# Side-chain edits at a nanobody interface with ThiS

A surface that mixes acidic side chains, flexible hydrophobic groups and exposed backbone poses a chemical problem: a binder must cover the nonpolar parts while replacing the hydrogen bonds that buried polar groups once made with water. The site on the bacterial sulfur carrier protein ThiS combined these features across a strand, a helix and adjoining loops.

Target sequence: MVTISVNSRSMSVAAETTVSALLDEMGLGSRKVAVERNGEIVPRSRHHLVEVKEGDQLEVVVAVGGG

Starting nanobody (VHH) sequence: QVQLVESGGGLVQPGGSLRLSCAASGFTFSRYAMNWVRQPPGKGLEWVSGIGKSGLIKTYADSVEGRFTIIRDNDKKMVYLQMTSLKTEDTAVYYCAKDKQPGATHPSDLGHYESEGQGTQVTVSS

All structures and outcomes described here were computed rather than measured. Numbering runs sequentially along each chain and follows no antibody scheme.

In the starting model, binder residues K53 to I57 gathered around E25 of the target helix, and K53 formed a salt bridge with target D24. Binder K58 and T59 lay along the strand, G103 bonded to the backbone of target M26 and G27, and binder S108 hydrogen-bonded to target R9. Each candidate was compared with the parent sequence, meaning the best design at that point.

## L56V

For L56V, predicted binding to the target got worse. Binder L56 had rested against target E25 and made backbone hydrogen bonds with it and A14, whereas the valine candidate could not be placed reliably. A shorter side chain that branches near the backbone may have fitted this arrangement less well.

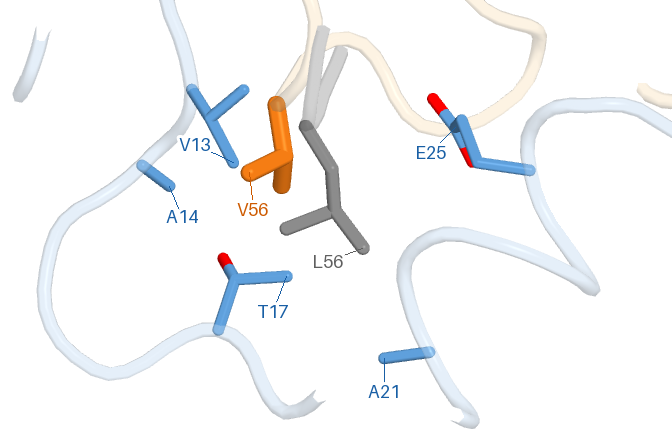
L56V laid onto the parent's pose, with the old side chain gray, the new one orange and target V13, A14, T17, A21 and E25 blue. Each close-up shows one of several predicted models, with close polar atoms joined by dashes; a bond that most other predictions lack is treated as absent in the text.

## I57T

With I57T, predicted binding weakened. Isoleucine had nestled against target M11, L22 and E25, spanning strand and helix. The candidate had no dependable pose, but the smaller, more polar threonine would plausibly cover this largely hydrophobic patch poorly.

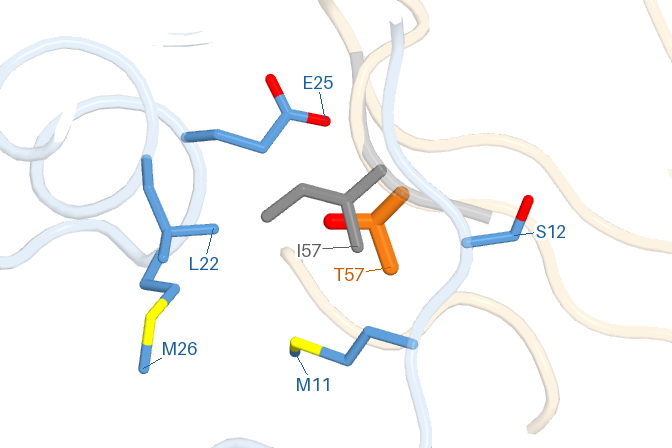
I57T beside target M11, S12, L22, E25 and M26.

## I57N

When I57N was applied, the parent sequence remained the better predicted binder. No trustworthy pose showed what replaced the isoleucine contacts with target M11, L22 and E25. Asparagine is close to isoleucine in size, so this result and the threonine one suggested a need for nonpolar character.

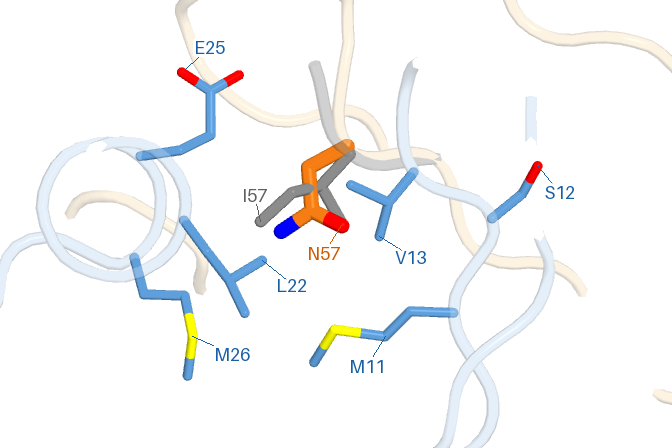
I57N laid onto the parent's pose, near target M11, L22, E25 and M26.

## L56F

L56F pushed predicted binding downward. Leucine's fit against target E25 gave way to an uncertain placement of the binder. Phenylalanine is also hydrophobic, which suggested that shape mattered here as well.

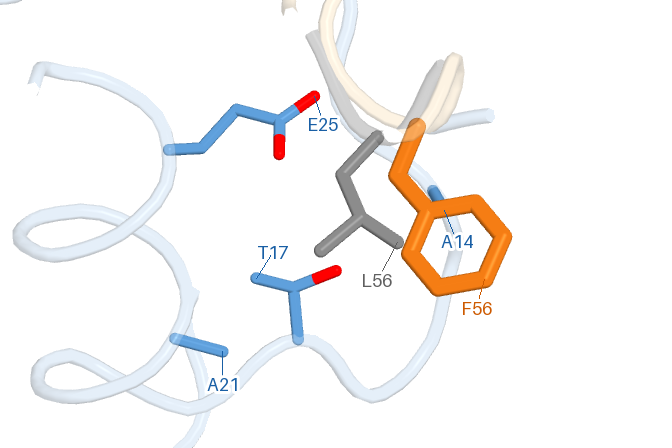
L56F laid onto the parent's pose, near target A14, T17, A21 and E25.

## L56D

In the case of L56D, modelled binding got worse. The candidate's pose was unresolved, but a carboxylate where leucine had lain against target E25 would be expected to repel that glutamate and remove nonpolar cover.

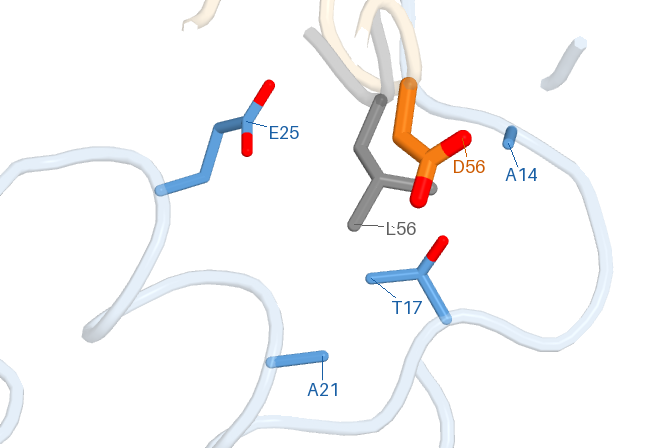
L56D laid onto the parent's pose, near target A14, T17, A21 and E25.

## S54K

With S54K, predicted binding improved. Serine had made both a backbone and a side-chain hydrogen bond with target E25. Lysine kept the backbone bond and exchanged the other for a salt bridge with target D24. Its long, positively charged side chain probably suited the acidic helix, and the edit was carried forward.

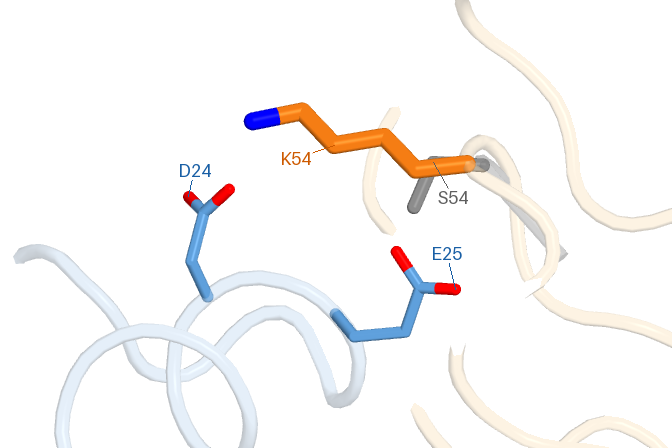
S54K beside target D24 and E25.

## L56W

Once L56W was introduced, the parent sequence was by far the better predicted binder. Leucine's contacts with target A14 and E25 had no counterpart that could be modelled with confidence. The bulky indole may have been hard to accommodate where the two backbones met.

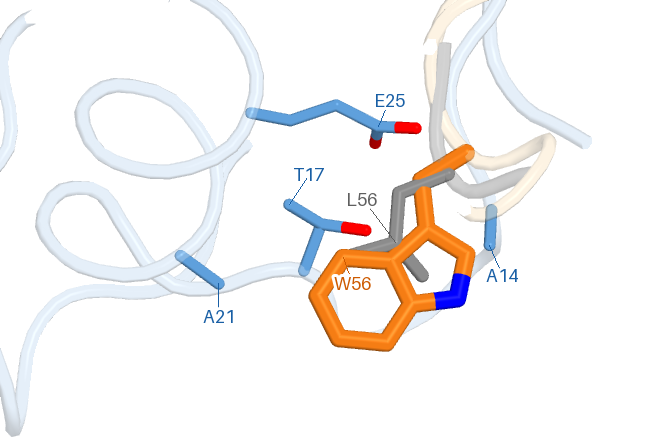
L56W beside target A14, T17, A21 and E25.

## D109P

D109P moved predicted binding essentially nowhere. Neither aspartate nor proline made a persistent contact with the target, consistent with a position outside the interface. The edit was not retained.

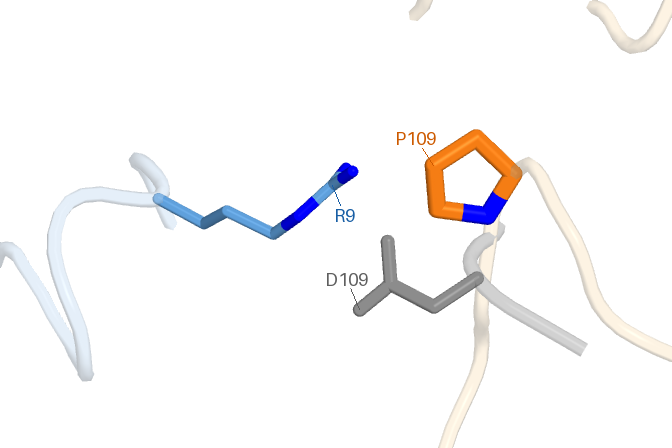
D109P shown with target R9.

## T105L

When it came to T105L, predicted binding got far better. Threonine had made no lasting target contact, while leucine brushed target E25 and M26, and binder P107 newly settled against target R9. Such light contact by leucine did not fully explain so large a gain, although the edit may have helped seat the whole loop. It joined S54K in the parent sequence.

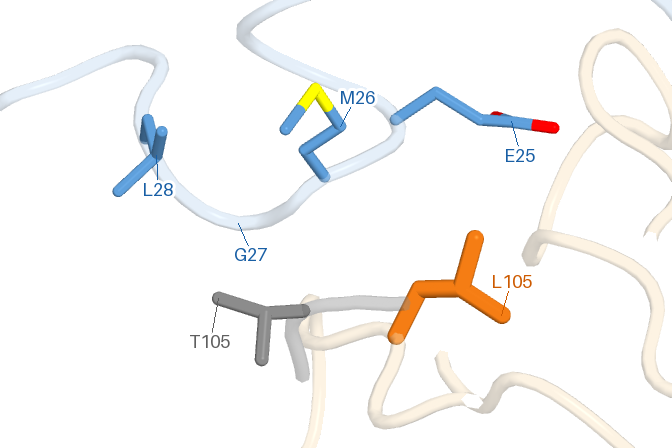
T105L beside target E25, M26, G27 and L28.

## A104L

With A104L, computed binding weakened. Alanine had grazed target M26 and G27, whereas leucine grazed only M26. The added bulk brought no closer packing, but this small contact change left the cause of the loss unclear.

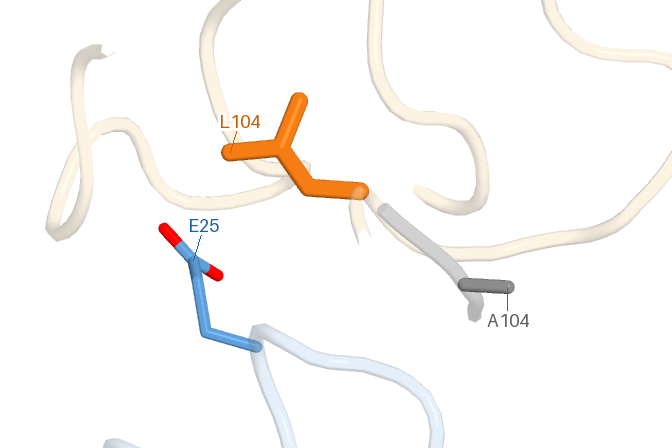
A104L near target E25, with the old binder laid onto the new pose.

## G103Y

With G103Y in place, the parent sequence was predicted to be much the better binder. Glycine had formed a backbone-to-backbone hydrogen bond with target G27. Tyrosine lost that bond and leaned on target M26 instead. Glycine permits close approach and unusual backbone angles, which probably mattered more here than added aromatic surface.

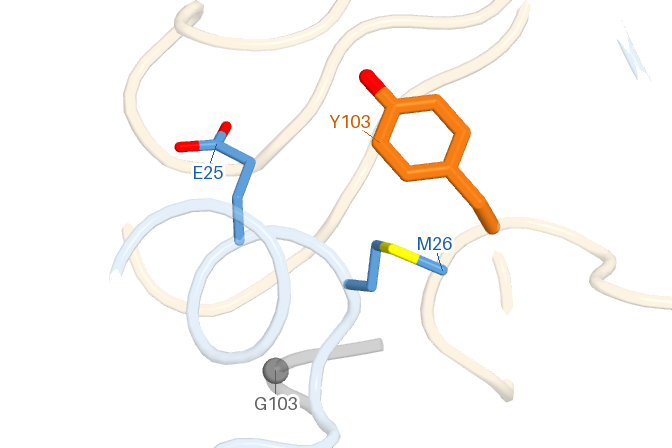
G103Y near target E25 and M26, with the old binder laid onto the new pose.

## L56M

L56M drove predicted binding downward. Methionine preserved leucine's backbone bonds with target A14 and E25, still lay against E25 and also reached target T17. However, neighbouring binder I57 lost a backbone hydrogen bond that it had been making to target E25. Since smaller, aromatic, charged and flexible replacements had all fared worse, leucine's particular shape appeared to suit this position.

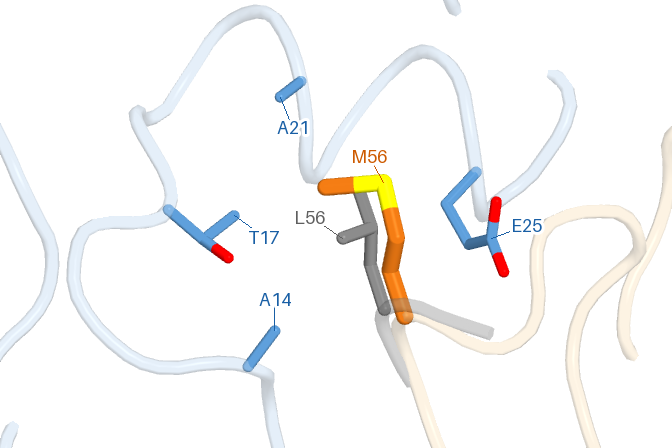
L56M beside target A14, T17, A21 and E25.

## G52S

As for G52S, modelled binding got far better. Glycine had only skimmed target E25, whereas serine hydrogen-bonded to it and sat closely against it. Binder K54 also gained packing against target E25, and binder L56 against target A14.

The gain came despite the loss of the K54 salt bridge to target D24 and the I57 backbone bond to target E25. A snugger enclosure of the glutamate, with a small hydroxyl group as its partner, apparently outweighed both. The edit entered the parent sequence.

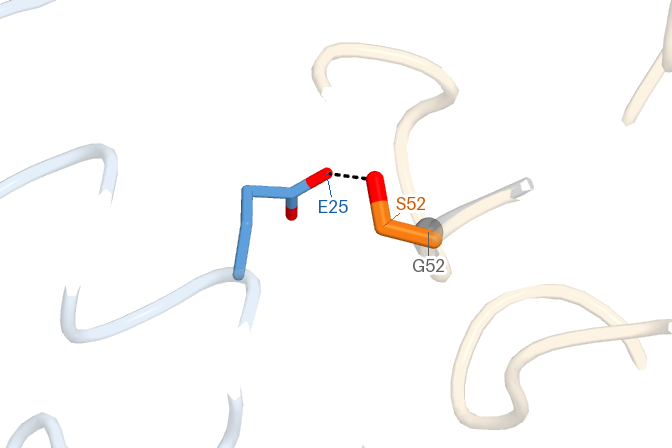
G52S beside target E25.

## P107Q

With P107Q, predicted binding weakened. Proline had pressed against target R9, but glutamine made only glancing contact with target R9, S10 and M11. Binder L56 and T59 also lost their packing against target A14 and M11, respectively, suggesting that the rigid proline helped position more than its own loop.

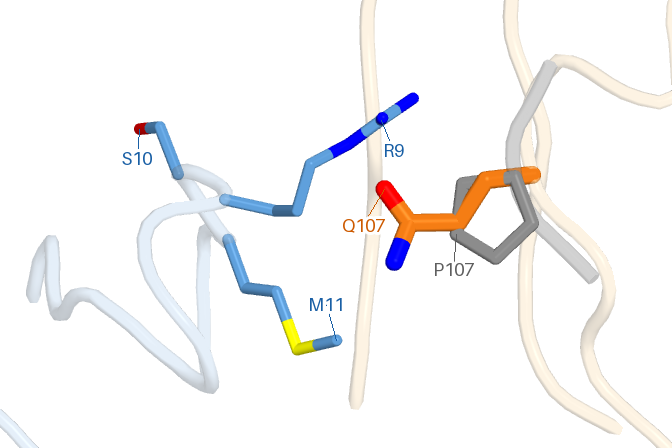
P107Q beside target R9, S10 and M11.

## G111D

When G111D was made, the candidate roughly matched the parent sequence in predicted binding. Neither residue engaged the target steadily, so the new charge probably lay too far away to matter. Glycine was kept.

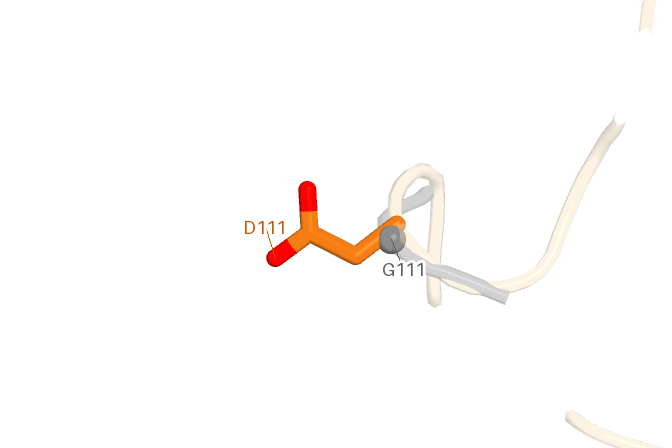
G111D, with no target residue close enough to be drawn.

## K58H

K58H pushed predicted binding in neither direction to any real degree. Like lysine, histidine lay against target M1 and shared a backbone-to-backbone hydrogen bond with target S12. That bond needs no particular side chain, which may explain the tolerance. The parent sequence kept lysine.

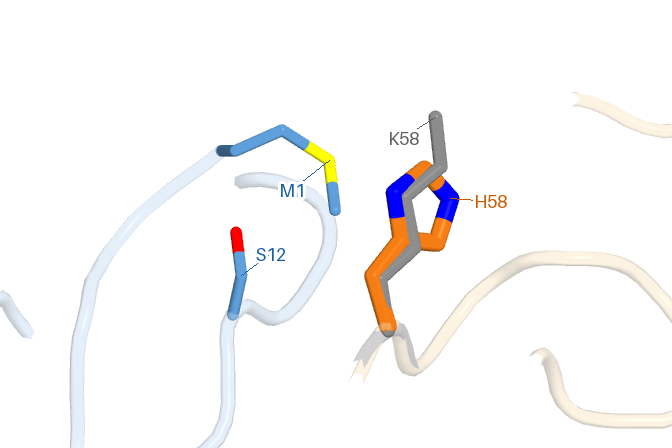
K58H beside target M1 and S12.

## P107W

For P107W, computed binding got worse. Tryptophan extended proline's contact with target R9 to target M11, but binder S108 lost its hydrogen bond to R9, and binder L56 its packing against target A14. As with glutamine, removing the proline ring seemed to disturb contacts elsewhere.

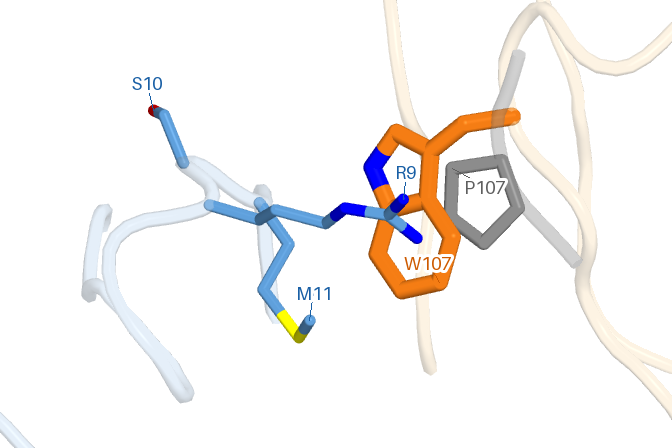
P107W beside target R9, S10 and M11.

## G52S/S54K/T105L

The best design overall carried G52S/S54K/T105L. It was predicted to bind far better than the starting nanobody, and its interface was modelled with confidence.

Final sequence: QVQLVESGGGLVQPGGSLRLSCAASGFTFSRYAMNWVRQPPGKGLEWVSGISKKGLIKTYADSVEGRFTIIRDNDKKMVYLQMTSLKTEDTAVYYCAKDKQPGALHPSDLGHYESEGQGTQVTVSS

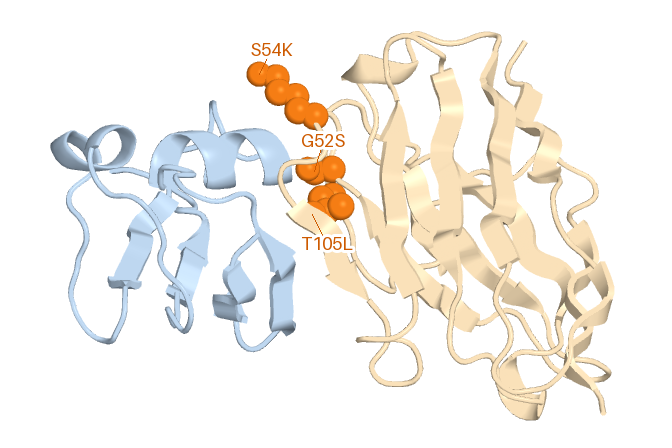
The final complex, with the target pale blue, the binder pale orange and the side chains of G52S/S54K/T105L as orange spheres.

The predictions favored a binder that enclosed target E25 with residues 52 to 57: a small hydrogen-bonding serine at 52, lysine over serine at 54, leucine at 56, and hydrophobic isoleucine at 57 against target M11 and L22. Binder K53 supplied the salt bridge to target D24, while G55, T59 and S108 engaged target E25, M11 and R9, respectively, although none of these binder positions was varied. Position 58 accepted lysine or histidine with its backbone bond to target S12 intact.

In the binder's other contacting loop, the predictions favored glycine at 103, alanine over leucine at 104, leucine over threonine at 105, and proline at 107 against target R9. The edits at 109 and 111 made little difference. The changes to avoid, on this computed evidence, were polar residues at 57, departures from leucine's shape at 56, added bulk at 103 or 104, and loss of the proline at 107, even when the replacement touched more of the target.